How does a small protein grip a surface where aromatic rings sit among charged groups and exposed loop backbone? The rings favor nonpolar cover, but any polar group buried alongside them needs a partner to replace water. That is the problem at this site on a bacterial HicB-like antitoxin domain-containing protein.

Target sequence: MTEGNWTVYVDDNFHYMDEDERYCLGAFDSIDAAVAACRNIVDEFLKDKPAKTADELYDQYTSFGEDPWIKGPFPASDAPPFSAWSYARQRCNELRP

Starting 63-residue minibinder: NLSYEEIVEFAKEKMAKGPNPYEKRKYAIEAVSEVGSLEILDDLGLSPFNRAKIKKEIKKALQ

Modelled complex:
Amino acid sequence: MTEGNWTVYVDDNFHYMDEDERYCLGAFDSIDAAVAACRNIVDEFLKDKPAKTADELYDQYTSFGEDPWIKGPFPASDAPPFSAWSYARQRCNELRP
Amino acid sequence: NLSYEEIVEFAKEKMAKGPNPYEKRKYAIEAVSEVGSLEILDDLGLSPFNRAKIKKEIKKALQ
């Protein structure tokens, strides 16, 4: 395991910014690896839900899901950083067309 | 001028694009400032716990 500059923390959407509900997933040595780890957390929440529509599924996610986020140095480029809620919205639309 | 519904939609879009919980919370608070009412927090898709917490924090800051 090598030192990583990008740390993924996971918040609980229901108890936002509550440190007792936050955990550290780990540190990664690239932004792409950190993003992949974040996407997996969102995908694991979404895959077994009974919601029938994309809007219902997204609502469950923003209320009760996990919000993985990346702390670390980001390039000065215009590329937007990862957002779990944006990724979840996209996945909900894909999973419930 | 933007309608209330347009302000709600823009705030939700900004919050969803926020890269971490702090940025998402910041945009929710900006929406309160734009409409001049804590009640907008009820329309942003936040849990009841988060709405109450943010309302309490704003009220405290105004004292």

Every structure and binding outcome here is a prediction from modeling, not a measurement. Each trial is compared with the baseline, the best design so far. Residues belong to the binder unless marked as the target's.

What is K24Y+N50Y likely to do to binding?

Result: Likely diminish it. In the baseline, K24 in helix 2 lies against target Y16 and W85 and forms a salt bridge with target D67, while N50 in helix 4 hydrogen-bonds to the backbone of target N13 and Y16. The variant has no reliable pose, but tyrosines plausibly suit neither the charged role nor the compact polar one.

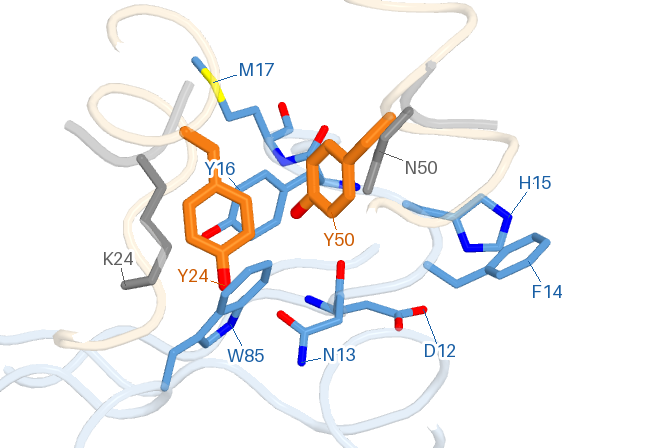
N50Y and K24Y overlaid on the baseline pose near target N13, Y16 and W85, with old side chains gray, new ones orange and target residues blue. The close-ups each come from a single predicted structure, whose polar contacts are dashed; some don't hold up in repeat predictions, and the text doesn't count them.

Does G18A+P21S+K24A enhance binding?

Result: No, it reduces predicted binding. Loop residue G18 offers a backbone hydrogen bond to target S83, and P21 in helix 2 rests on target D11, Y16 and W69. The variant's placement is uncertain, though losing both the proline ring and the lysine probably costs packing and charge pairing.

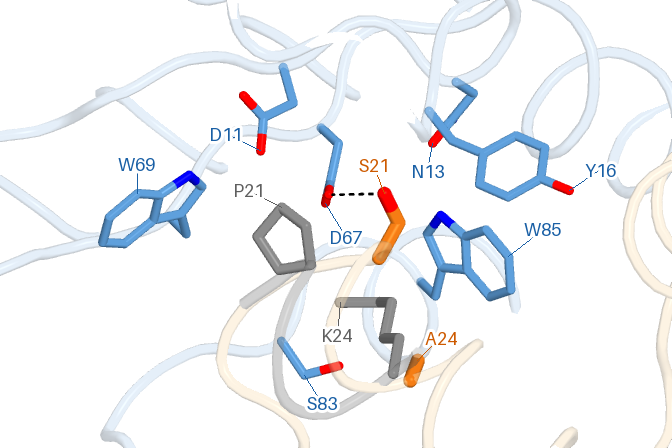
P21S and K24A near target Y16, D67, W69 and W85.

Does P21S+K24G+N50E weaken binding?

Result: Yes, it is predicted to. No dependable arrangement emerges to explain why. Glycine removes the salt-bridging side chain and may loosen helix 2, while glutamate, unlike asparagine, cannot donate a side-chain hydrogen bond to the target's backbone.

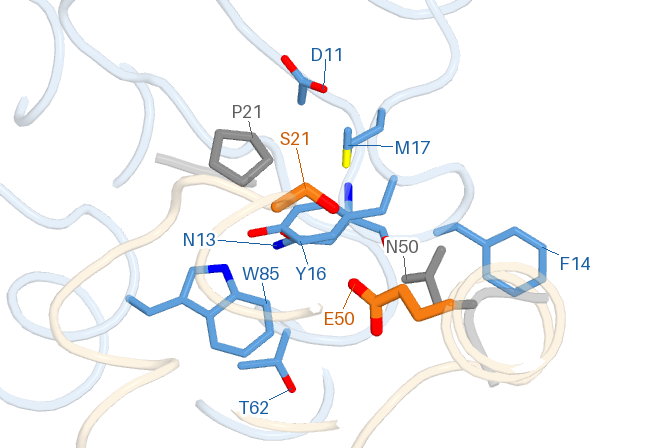
P21S and N50E overlaid on the baseline pose near target D11, N13 and Y16.

Does F49Y+N50W compromise binding relative to the baseline?

Result: Yes, predicted binding suffers. F49 in helix 4 ordinarily sits against target F14 and H15. The new contacts are unknown, but an added hydroxyl and a bulky indole may crowd the target loop that N50 holds.

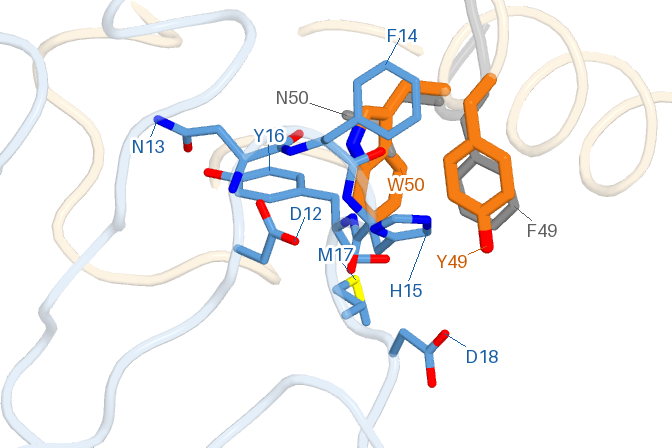
N50W and F49Y overlaid on the baseline pose near target N13, F14, H15 and Y16.

What should G18S+Y22P+K24L do to binding?

Result: Likely diminish it. Y22 in helix 2 touches target M17 and W69 and hydrogen-bonds to target R22. Proline has neither its aromatic ring nor its hydroxyl, and leucine cannot pair with target D67. Either could matter, though the model cannot place this variant with confidence.

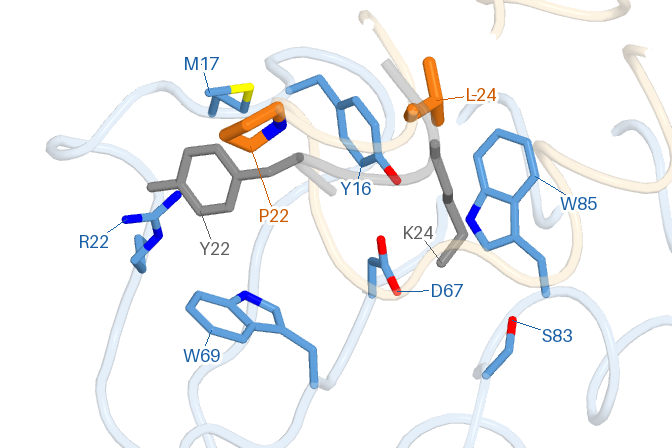
Y22P and K24L overlaid on the baseline pose near target R22, D67 and W69.

Does the M15I+K24E variant bind better?

Result: No, it is expected to bind less well. M15 in helix 1 leans on target W85, and K24 pairs with target D67. Glutamate would bring like charges together, a plausible penalty, but the pose is unresolved and the two changes are not separated.

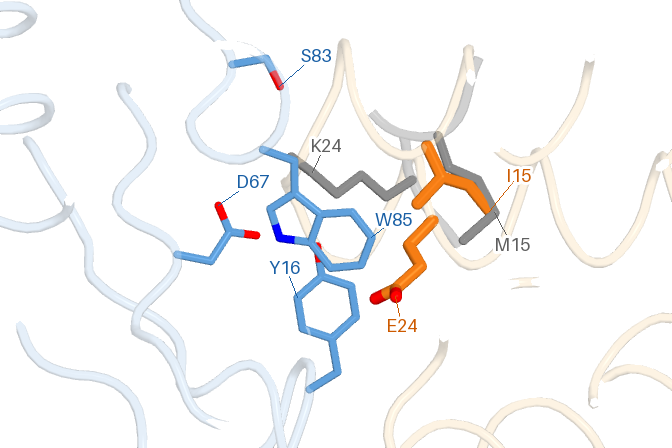
K24E and M15I overlaid on the baseline pose near target D67 and W85.

Does M15I+A16L weaken binding?

Result: No, it strengthens predicted binding. I15 keeps methionine's contact with target W85. Next to it in helix 1, A16 offers only backbone hydrogen bonds, whereas L16 still bonds to target S83 and S86 and adds packing against target W85, S86 and R89. The extra nonpolar cover may help, although neither change is tested alone. Both enter the baseline.

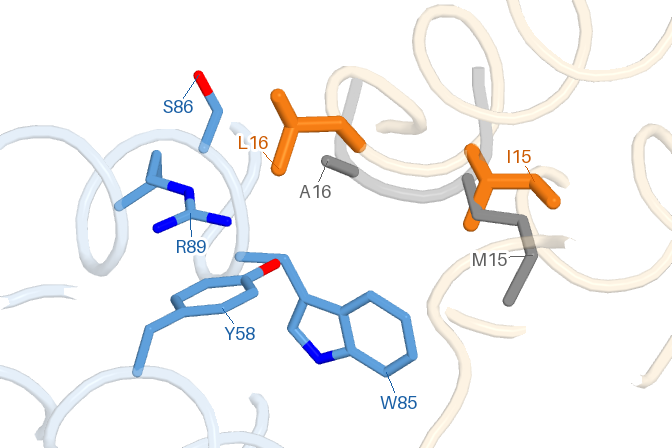
A16L and M15I near target Y58, W85, S86 and R89.

Does I15Y+P19Y+Y22V compromise binding relative to this baseline?

Result: Yes, severely, by prediction. I15 contacts target W85, loop residue P19 meets target P81, and Y22 now hydrogen-bonds to target E19 as well as R22. Valine cannot supply those bonds, and replacing proline may relax the loop, but there is no trustworthy pose to check.

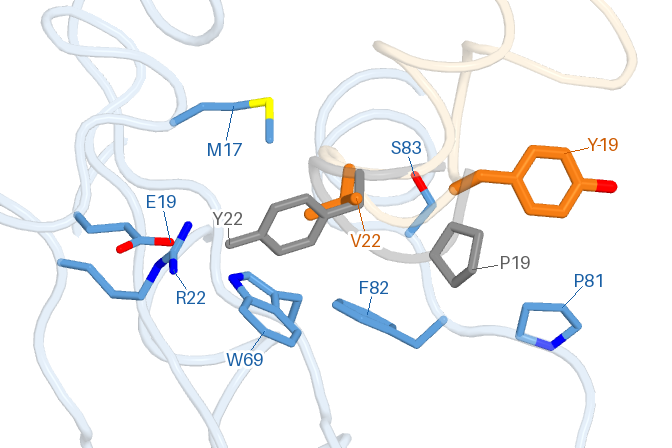
Y22V and P19Y overlaid on the baseline pose near target E19, R22, W69 and P81.

What is P19Q+Y22R+F49E likely to do?

Result: Likely diminish binding greatly. Rings that cover target P81, W69 and F14 all give way to flexible polar chains. Where these settle is unclear, but they probably cover those surfaces poorly, and the new arginine may repel target R22.

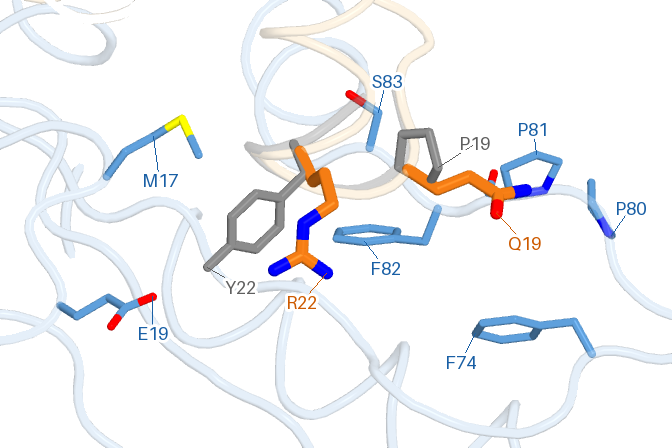
Y22R and P19Q overlaid on the baseline pose near target M17, E19 and P81.

Does P21S+N50K enhance binding?

Result: No, predicted binding falls sharply. P21 nestles among target D11, Y16, M17 and W69, while N50 bonds to the backbone of target N13. Without a settled pose, one can only infer that serine offers too little nonpolar surface or that lysine overshoots the backbone site.

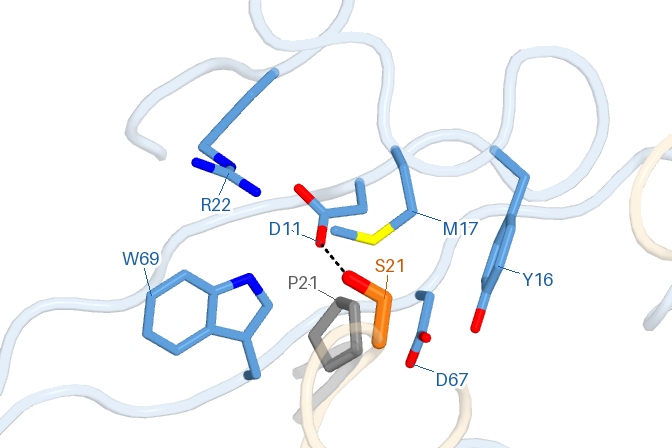
P21S near target D11, Y16, M17 and W69.

Does P21V+K24F weaken binding?

Result: Yes, the predicted loss is large. In this baseline K24 hydrogen-bonds to target S83 while lying along target Y16 and W85. Both replacements are hydrophobic, yet the variant finds no convincing fit, suggesting that proline's shape or lysine's polar tip matters beyond simply covering rings.

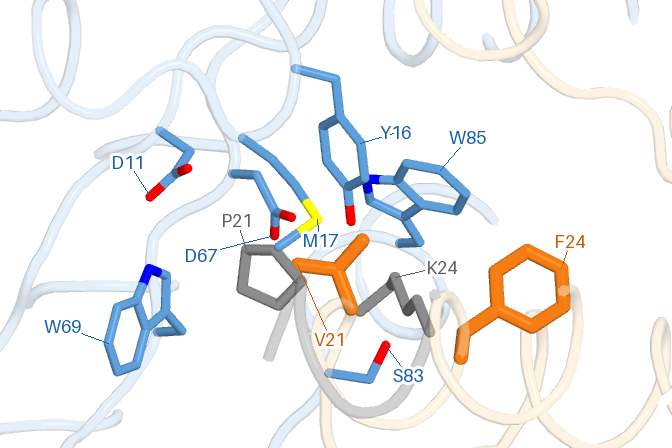
P21V and K24F overlaid on the baseline pose near target Y16, W69, S83 and W85.

Does N20S+Y22K+K24S compromise binding?

Result: Yes, computed binding is far weaker. Loop residue N20 and Y22 both touch target W69, and K24 reaches target W85. The new geometry is uncertain, but two short serines and the loss of tyrosine's ring could leave both tryptophans poorly covered.

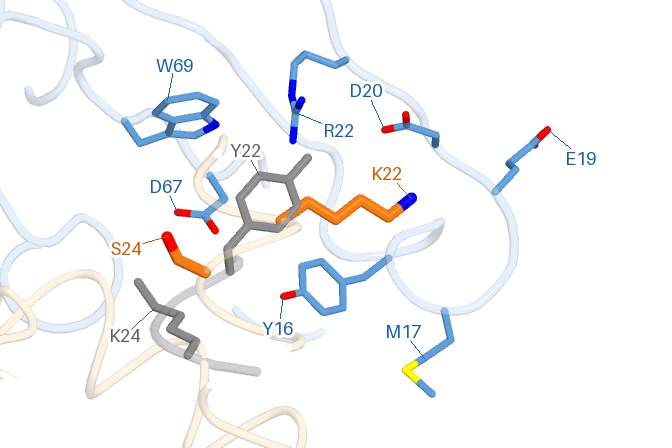
Y22K and K24S near target Y16, E19, R22 and W69.

What is the likely effect of L16A+G18A+K24G?

Result: Much weaker predicted binding. Alanine gives up leucine's reach toward target W85 and R89, position 18 gains a methyl near target S83, and glycine removes lysine's packing and polar tip. With no reliable model of the complex, contacts cannot apportion the loss.

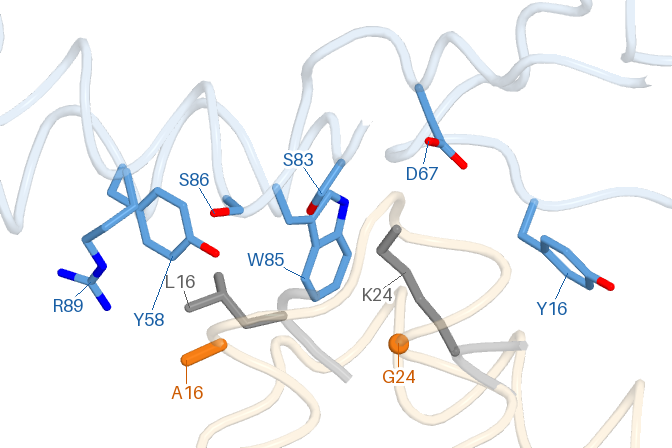
L16A and K24G near target Y16, S83, W85 and R89.

Does L16A+G18A+I54L enhance binding?

Result: Yes, predicted binding improves greatly. In helix 4, I54 has no steady target contact, but L54 reaches target M17. P48 gains contact with target F14, F49 with target D18, and Y22 packs against target E19. Meanwhile P21 and Y22 leave target M17, A16 keeps only its backbone bond to target S83, and A18 merely grazes that serine.

Leucine's different branching may seat helix 4 better against the target loop. The previous trial shares both alanines, so the contrast points to gaining L54, keeping K24, or both. All three changes enter the baseline.

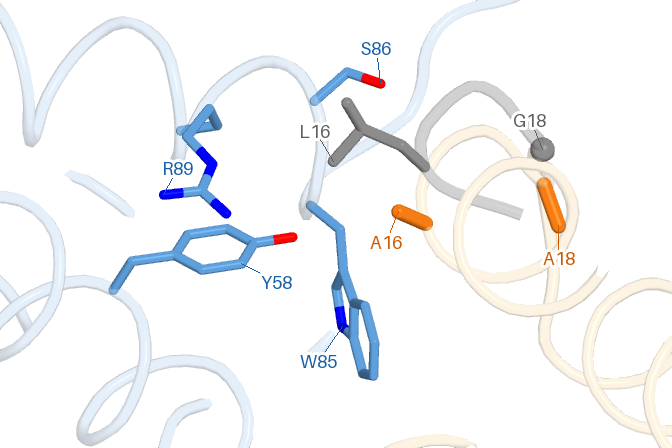
L16A and G18A near target Y58, W85, S86 and R89.

Does Y22F+S47E+L54R weaken binding?

Result: Yes, it is expected to weaken it greatly. Phenylalanine lacks the hydroxyl with which Y22 can bond to target E19 and R22. Loop residue S47, bonded to the backbone of target F14, becomes larger and charged, as does L54 beside target M17. Any of these could hurt, and the variant's position remains undetermined.

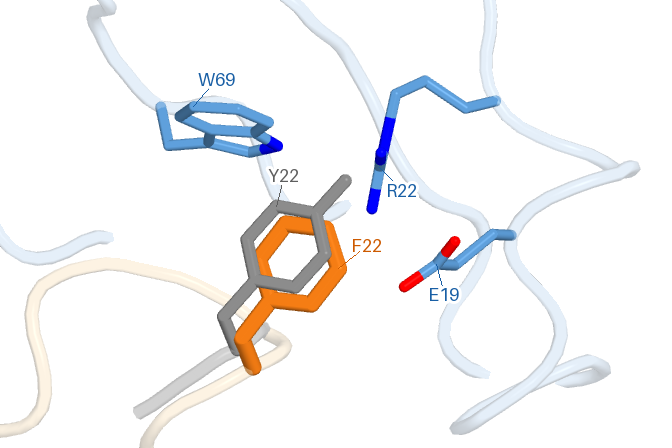
Y22F near target E19, R22 and W69.

Does A16M+P21V+S47F compromise binding relative to the baseline?

Result: Yes, by a wide predicted margin. M16 adds packing on target W85 and R89, and F47 reaches target S63 and F64. However, V21 loses proline's contact with target W69, and both S47's and N50's hydrogen bonds to the backbone of target F14 disappear. Added bulk apparently fails to repay the loss of these specific contacts.

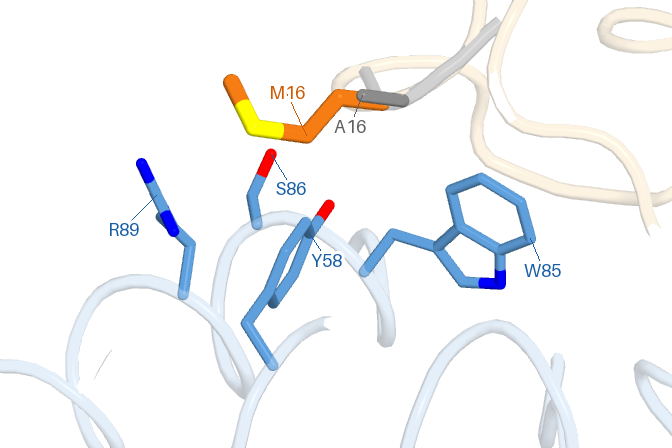
A16M near target Y58, W85, S86 and R89.

What is R25F+F49D+K53E likely to do to binding?

Result: Likely diminish it sharply. R25 in helix 2 rests on target M17, which F25 scarcely reaches. D49 keeps target F14 but loses target H15 and D18, and E53 in helix 4 gives up lysine's contacts with target M17 and D18. New carboxylates near target D18 may add repulsion to the lost packing.

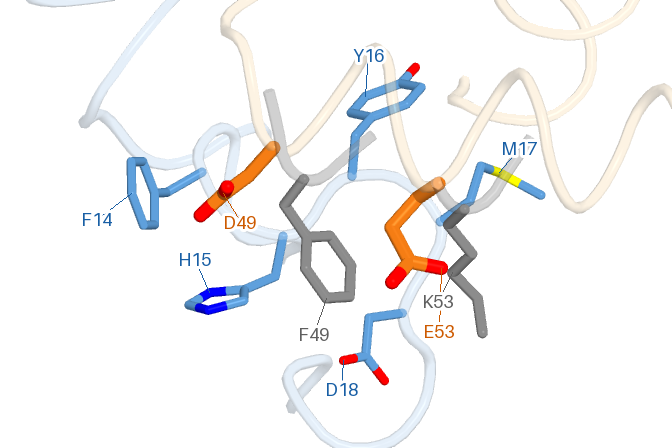
F49D and K53E near target F14, H15, M17 and D18.

Does I15M+N50F enhance binding?

Result: No, it greatly reduces predicted binding. N50 in this baseline hydrogen-bonds to the backbone of target N13, F14, Y16 and M17. F50 still touches target Y16 and M17 but makes none of those bonds, probably a substantial cost. M15 also loses steady contact with target W85, so the blame may be shared.

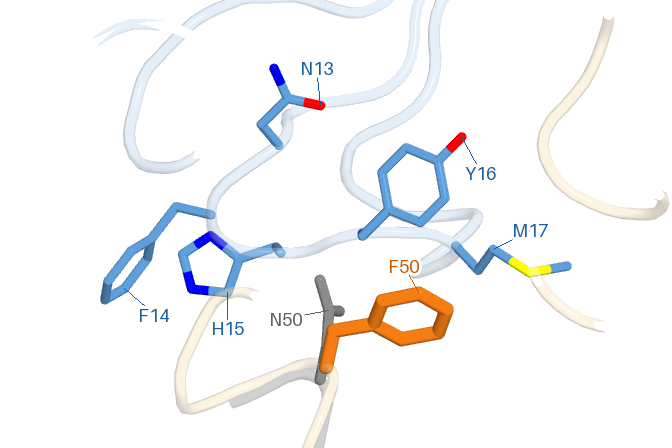
N50F near target N13, F14, H15, Y16 and M17.

Does A16Y+Y22N weaken binding?

Result: Yes, modeled binding is far weaker. Tyrosine at binder position 16 adds packing against target W85, S86 and R89, much as leucine does. The short N22, however, only brushes target E19 and R22, losing the hydrogen bonds and the contact with target W69. That loss plausibly outweighs the added packing.

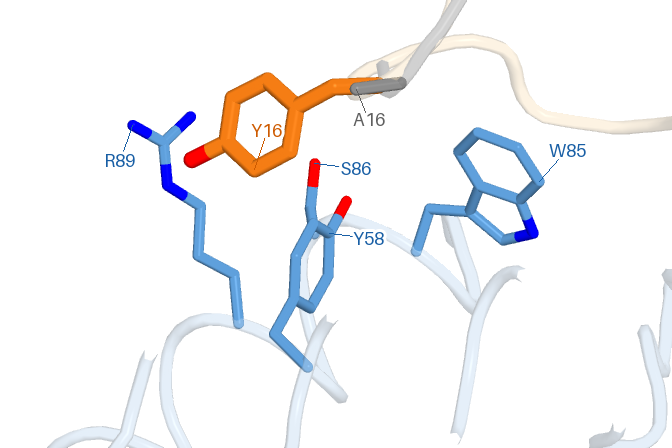
A16Y near target Y58, W85, S86 and R89.

The best design overall comes from the L16A+G18A+I54L trial. It differs from the start by M15I+G18A+I54L and is predicted to bind far better, with a confidently modeled interface.

Final sequence: NLSYEEIVEFAKEKIAKAPNPYEKRKYAIEAVSEVGSLEILDDLGLSPFNRAKLKKEIKKALQ

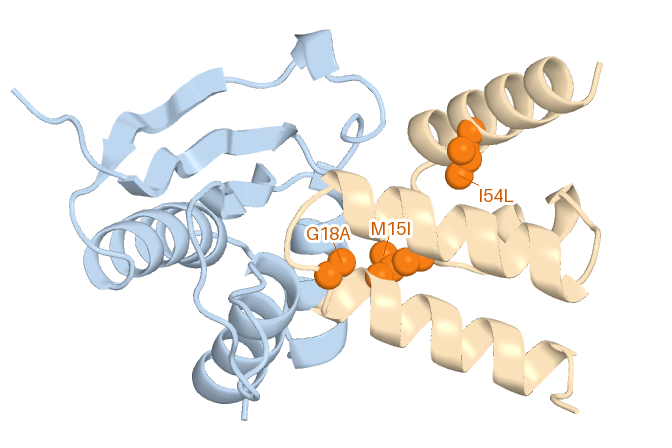
The final complex, with the target pale blue, the binder pale orange and the side chains of M15I+G18A+I54L as orange spheres.

The predictions favor a binder that covers this target's rings while satisfying the polar groups beside them, though combined changes make each position's preference an inference. Helix 2 does best with proline at 21 against target Y16 and W69, tyrosine at 22 bonding to target E19 and R22, and lysine at 24 lying along target Y16 and W85 and pairing with target D67. Nearby, nonpolar I15 covers target W85, while alanine suffices at 16, where the backbone holds target S83.

Along the target loop from N13 to D18, the predictions favor small hydrogen-bonding side chains at binder positions 47 and 50, serine and asparagine. Around them, F49 supplies an aromatic face, and L54, R25 and K53 pack against target M17. They disfavor combinations that replace P21, Y22, K24 or N50, place acids near target D18 or D67, or trade well-placed hydrogen bonds for bulk.